The target is a bacterial PTS EIIA type-2 domain-containing protein: MNIFSLLNEKTVLPDLKAKNKAEILDRMISSLEDMVSDNELKEIREAVFERERIMSTGVGKGLAIPHGKASGITQTYAAFAILNEPVDYEAIDSEPVNMVFLLVGPQASNNLHIKMLSRISRLMNNSEFRERLRSCSTAKEIIEAFKKEEHVSLNS

The starting binder is a 66-residue minibinder: DRLLKELAALEEDLLILKSYFQEDIDDYEKTGSKEATRKFMNYLRVRFKKIDKYNEVYAQYKKENQ

A model of the two together, with the target as the first chain:
């Protein structure tokens, strides 16, 4: 399963204006609304906020990877945002966040969930790739950037 | 059990953190330069914050299961 194939123009937000972590999460979860039922969206929201309450999913270097496992869904969904201005996300390195990758998946698919989170982390570890993403102006440019970077990573 | 789910989530975080800081780890091992050492120390600092949280939750789990 490729990371770029989980993204589409409705779930990629190239210039998200949000004042705090909760607003970021609400906006990104809502971007999934056309792909899931109202009940599924509610369960996704609960799972993501429950996970976030354990400890912030801000992993450092300006990135957050909010995530959750929901019992009412059968597919993996993703959203990505570049923030208009950096936001205090209580990240582990105490730095503000400027990019957010949301991942939600079925509770029954634990191994896939962990594998996808590790792939996202490995991909986003590359500082040149993070800078390329920040230079993108449209959802299409962002998706193409993920596709190109993931193609290189998977072929090595 | 809620605390067991929290412990599992924190264990996942350690894997995520290692993957996200892998270049910093590799640069430190290959060069040992002043800048690579600073980045590696930052990785260790954030890793220990996760371990501290894990230990806190584990202590609560042990206390509640007496």
């Amino acid at each position: 399963m490729n990371i770029f194939s989980l993204l589409n123009e409705k779930t990629v937000l190239p210039d998200l204006k949000a004042k705090n972590k909760a607003e970021i999460l609400d906006r990104m979860i809502s971007s999934l609304e056309d792909m899931v039922s109202d009940n599924e969206l509610k369960e996704i929201r609960e799972a993501v906020f429950e996970r976030e309450r354990i400890m912030s999913t801000g992993v450092g270097k300006g990135l957050a990877i909010p995530h959750g496992k929901a019992s009412g869904i059968t597919q993996t969904y993703a959203a990505f945002a570049i923030l208009n201005e950096p936001v205090d996300y209580e990240a582990i390195d105490s730095e503000p966040v400027n990019m957010v990758f949301l991942l939600v998946g079925p509770q029954a698919s634990n191994n896939l969930h962990i594998k996808m989170l590790s792939r996202i982390s490995r991909l986003m570890n590359n500082s040149e790739f993070r800078e390329r993403l920040r230079s993108c102006s449209t959802a299409k440019e962002i998706i193409e950037a993920f596709k190109k970077e993931e193609h290189v990573s998977l072929n090595s | 059990d809620r605390l067991l789910k929290e412990l599992a989530a924190l264990e996942e975080d350690l894997l995520i953190l290692k993957s996200y800081f892998q270049e910093d780890i590799d640069d430190y091992e290959k060069t040992g330069s002043k800048e690579a050492t600073r980045k590696f120390m930052n990785y260790l600092r954030v890793r220990f914050k996760k371990i501290d949280k894990y230990n806190e939750v584990y202590a609560q789990y042990k206390k509640e299961n007496q």

Binder helix 1 runs from the target's Arg51, Ile54 and Met55 to a stretch between its Val59–Leu63 loop and the helix bearing Ser121 and Asn125. Helix 2 meets target Met55, Ile92 and Asp93. All structures and binding effects here are computed, not measured.

## Step 1: Leu10 to Trp, Val46 to Phe

Binder Leu10 rests on target Ile54 and Met55, and Val46 on target Ile92 and Asp93. With both enlarged, the predicted interface is far less stable. Trp10 keeps only Met55, and although Phe46 retains its partners, binder Lys49 loses its hydrogen bond to the Ile92 backbone. Either ring may be too bulky.

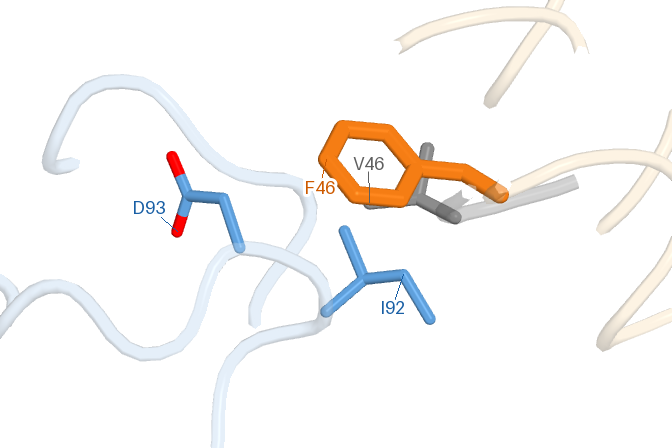
Val46 to Phe beside target Ile92 and Asp93, with the old side chain gray, the new one orange and target residues blue. Only one of the repeated predictions is pictured each time, with dashes for its possible hydrogen bonds; some don't hold up in repeat predictions, and the text doesn't count them.

## Step 2: Glu12 to Ala, Arg45 to Glu

Binder Glu12 forms a salt bridge with target Lys69 and touches Ile114, while Arg45 only grazes target Ile92 and Asp93. The variant's modelled engagement fades. Ala12 keeps Ile114 but cannot pair with Lys69, and Glu45 has no lasting contact. The missing bridge is a likely cause, though the substitutions are not separated.

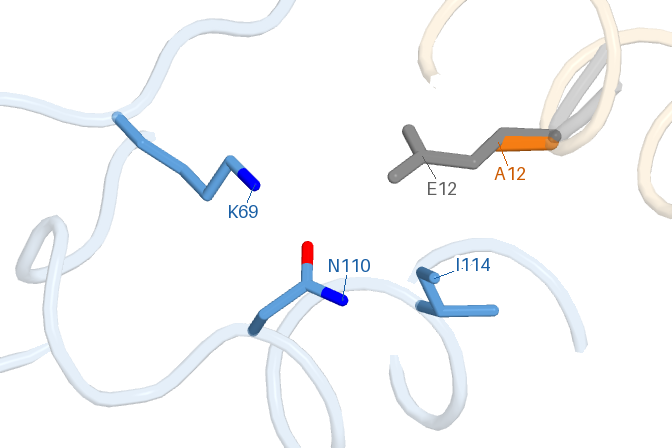
Glu12 to Ala, with target Lys69, Asn110 and Ile114.

## Step 3: Lys50 to Ala

Binder Lys50 lies against target Met55 and Ile92, near the like charge of Arg51. The predicted consequence is weakened binding. Ala50 touches only Met55, so relief from repulsion apparently does not repay the loss of so much side chain.

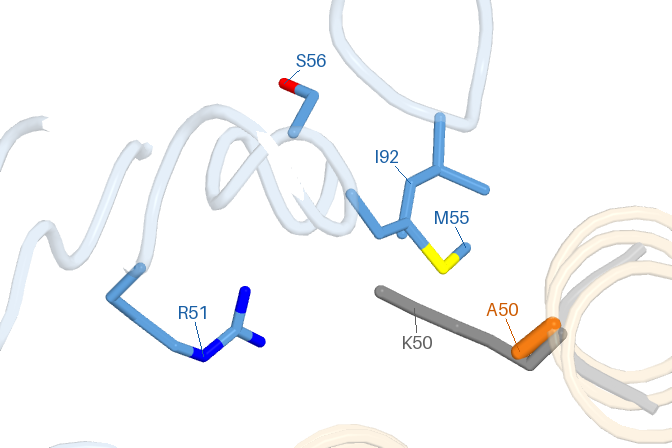
Lys50 to Ala, with target Arg51, Met55 and Ile92.

## Step 4: Glu12 to Lys, Arg45 to Glu

Both charges are reversed, at Glu12, the partner of target Lys69, and at the peripheral Arg45. This binder is expected to be far weaker than the incumbent, still the starting design. It cannot be placed reliably on the target. Repulsion between Lys12 and Lys69 could explain why it fares worse than the alanine variant, which also carries Glu45.

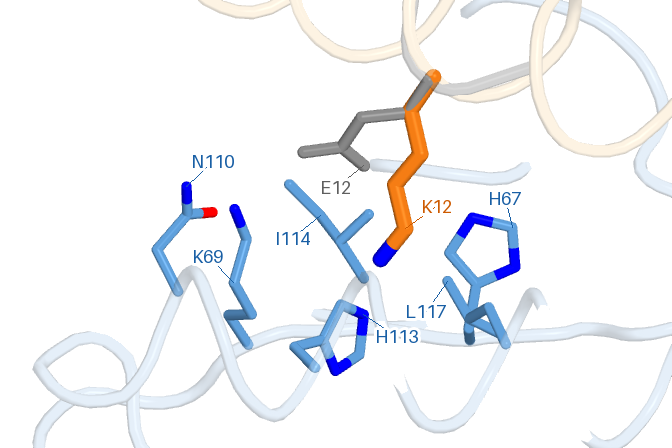
Glu12 to Lys, laid onto the earlier design's pose, near target His67, Lys69 and Ile114.

## Step 5: Glu6 to Pro

Glu6, early in binder helix 1, leans on target Ile54. After the substitution, the computed interface is much less stable. Pro6 hardly reaches Ile54 and, lacking an amide hydrogen, probably disturbs the helix as well.

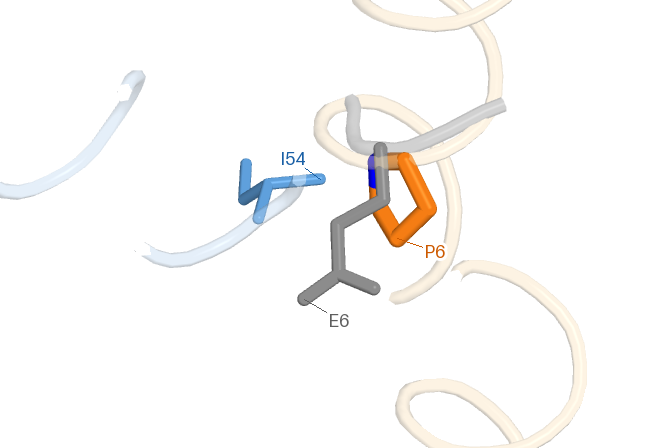
Glu6 to Pro beside target Ile54.

## Step 6: Arg45 to Phe

Binder Arg45, on the fringe of target Ile92 and Asp93, now changes alone. Predicted engagement remains steady, and the incumbent stays. Phe45 finds no consistent partner. The arginine seems dispensable, which points toward Glu12 in steps 2 and 4 without clearing Glu45.

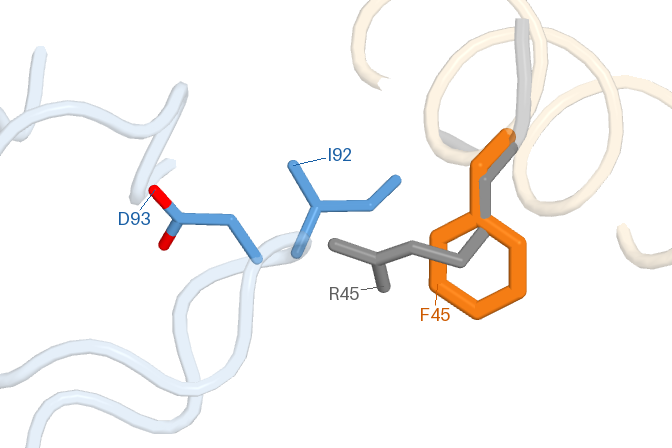
Arg45 to Phe, with target Ile92 and Asp93.

## Step 7: Ser19 to Asn, Tyr20 to Ser

Binder Ser19 skims the target helix around Ser121. Tyr20 sits between that helix and the target's Val59–Leu63 loop, hydrogen-bonding to the Gly60 backbone. The computed result is greatly weakened binding, with no dependable placement. Serine is presumably too small to fill the ring's space, though this pair alone cannot assign blame.

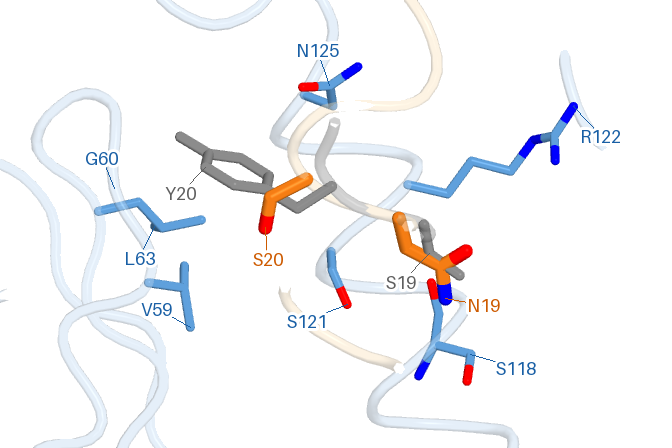
Tyr20 to Ser and Ser19 to Asn, with target Val59, Gly60, Ser121 and Asn125.

## Step 8: Ser19 to Asn, Lys53 to Leu

The same substitution at the loosely engaged Ser19 now accompanies one at binder Lys53, which touches target Met55. Carrying both, the binder is predicted to be stronger, and it becomes the incumbent. Asn19 hydrogen-bonds to target Ser121 and lies against Arg122, while Leu53 makes no persistent contact. Binder Glu12 trades target Lys69 for Arg51 and His67. The contacts favor Asn19 as the cause without isolating it, and its tolerance here implicates Ser20 in step 7.

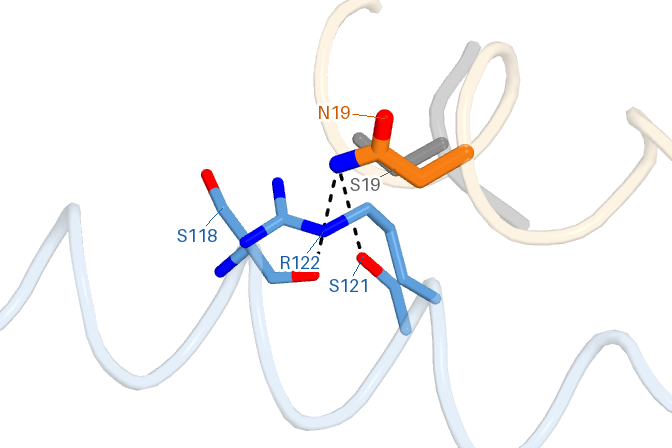
Ser19 to Asn, with target Ser118, Ser121 and Arg122.

## Step 9: Tyr20 to Arg, Gln22 to Lys

In the incumbent, Tyr20 hydrogen-bonds to the backbone of target Gly60 and Lys61, and Gln22 uses its own backbone to reach target Asn125. The modelled interface is far less stable, and no trustworthy arrangement emerges. Lysine could preserve a backbone bond, so suspicion falls on Arg20, which replaces a ring with positive charge near target Lys61 and Arg130.

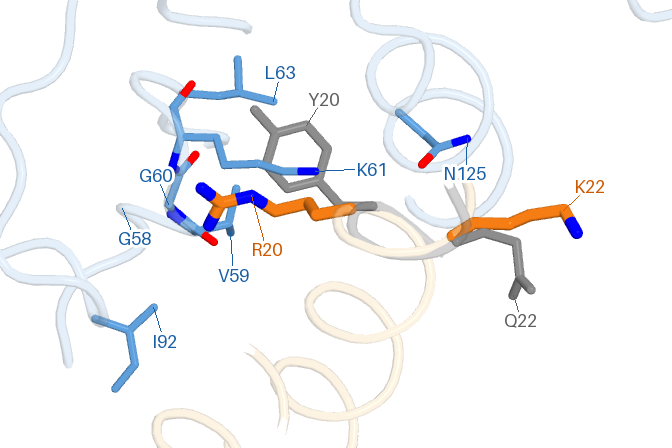
Tyr20 to Arg and Gln22 to Lys, laid onto the earlier design's pose, with target Gly60, Lys61 and Asn125.

## Step 10: Lys5 to Phe, Glu23 to Asp

Binder Lys5 forms a salt bridge with target Glu50, and Glu23 hydrogen-bonds to target Asn125 and Ser127. Predicted engagement fades sharply. Phe5 lies across target Glu50, Arg51 and Ile54 without the charge pair, while the shorter Asp23 holds Asn125 but misses Ser127. Either polar loss could be responsible.

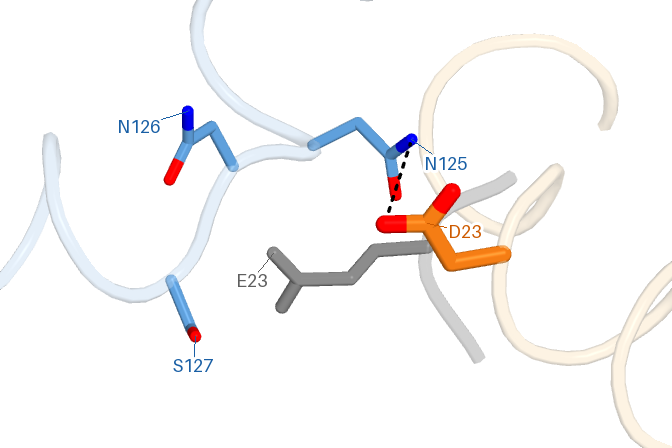
Glu23 to Asp, with target Asn125, Asn126 and Ser127.

## Step 11: Lys5 to Asn, Val46 to Tyr

Lys5, paired with target Glu50, changes together with Val46, which covers target Ile92 and Asp93. The expected consequence is much weaker binding. Asn5 merely brushes target Ile54, and Tyr46 keeps only Ile92. A lost bridge and a ring at 46 have each appeared in poor variants already, and both may contribute.

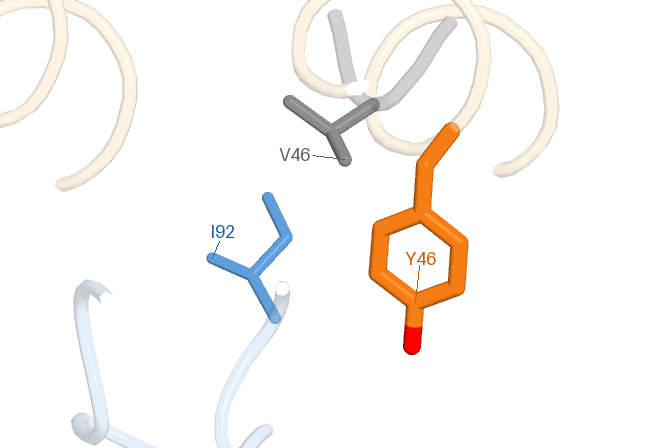
Val46 to Tyr beside target Ile92, with the old binder laid onto the new pose.

## Step 12: Glu29 to Ile, Ala36 to Ser

Neither Glu29 in binder helix 1 nor Ala36 in helix 2 has a regular target partner. The variant is predicted to bind about as well as the incumbent and is not kept. The new side chains also stay clear of the target, which probably explains the indifference.

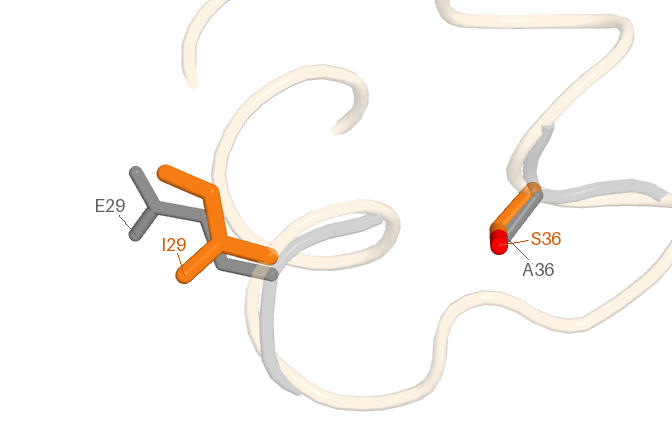
Glu29 to Ile and Ala36 to Ser, with no target residue close enough to draw.

## Step 13: Ala9 to Gly, Leu10 to Phe

Binder Ala9 nestles against target Arg51 and Met55, and Leu10 shares Met55. The computed interface becomes far less stable, leaving the binder's position uncertain. Glycine may loosen the helix, and phenylalanine, like tryptophan earlier, may fit poorly at 10.

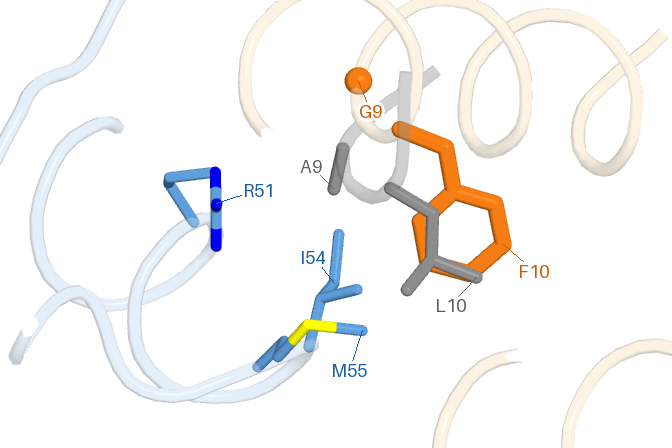
Ala9 to Gly and Leu10 to Phe, with target Arg51, Ile54 and Met55.

## Step 14: Lys50 to Val

In the incumbent, Lys50 contacts only target Ile92. Modelled engagement intensifies, and this variant becomes the incumbent. Val50 settles on target Met55, binder Ala9 and Leu10 pick up target Ile54, and Glu12 returns to target Lys69. Since alanine also removes the charge yet fares worse, albeit in an earlier background, valine's larger nonpolar surface probably matters.

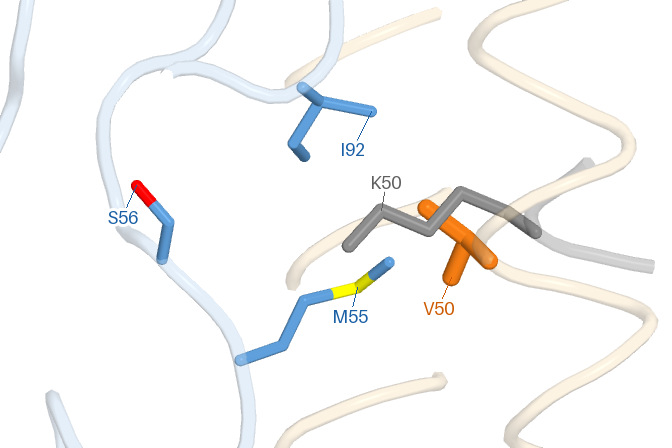
Lys50 to Val, with target Met55, Ser56 and Ile92.

## Step 15: Asn19 to Asp, Phe21 to Tyr

Binder Asn19 now hydrogen-bonds to target Ser118 and Ser121, and Phe21 lies along target Lys61. The prediction is preserved binding, so the incumbent stands. Asp19 keeps the Ser118 bond but loses the one to Ser121, while Tyr21 adds one to the backbone of target Val59. The effects may cancel, or both may be small.

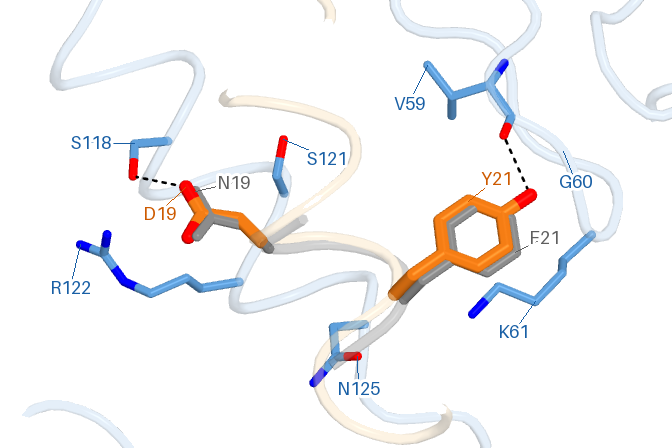
Asn19 to Asp and Phe21 to Tyr, with target Val59, Lys61, Ser118 and Ser121.

## Step 16: Val46 to Lys

Binder Val46, against target Ile92 and Asp93, changes alone. With lysine, the binder is expected to be weaker than the incumbent. Lys46 touches both residues but forms no salt bridge with Asp93, and binder Glu23 loses its bonds to target Ser127. The local contacts do not explain the decline.

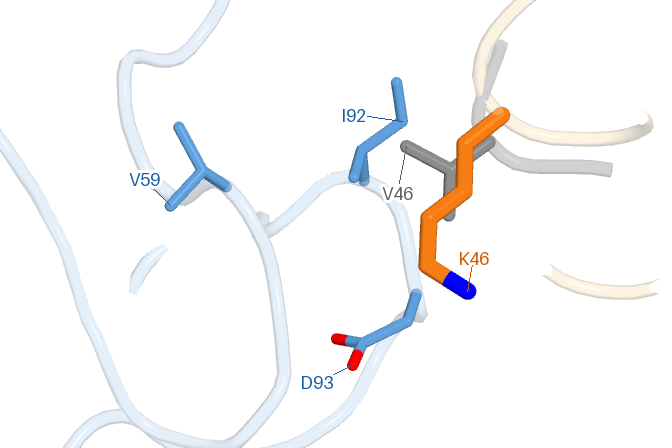
Val46 to Lys, with target Val59, Ile92 and Asp93.

## The best design and what the target favors

The best design comes from step 14 and carries Ser19 to Asn, Lys50 to Val and Lys53 to Leu. It has a confidently modelled interface and is predicted to bind far better than the start: DRLLKELAALEEDLLILKNYFQEDIDDYEKTGSKEATRKFMNYLRVRFKVIDLYNEVYAQYKKENQ

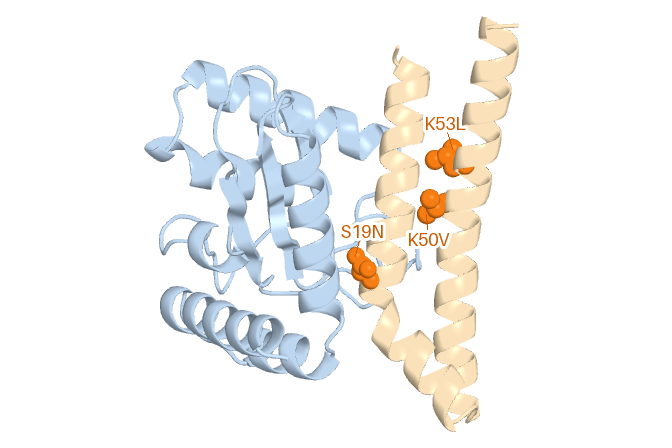
The final complex, with the target pale blue, the binder pale orange and side chains that differ from the start as orange spheres.

On binder helix 1, the predictions favor tyrosine at 20, wedged between the target's loop and helix, beside a hydrogen-bonding residue such as asparagine at 19. They also favor Glu12 facing target Lys69, Glu23 reaching target Ser127, Lys5 near target Glu50, and Ala9 and Leu10 over target Ile54 and Met55. These preferences all rest on paired substitutions.

On helix 2, single substitutions favor valine at 50, against target Met55, and at 46, against target Ile92. Binder positions 29, 36 and 45 look more tolerant. The predictions argue against proline at 6, lysine at 46 and alanine at 50 and, less directly, against glycine at 9, rings at 10 or 46, positive charge at 12 and loss of the ring at 20.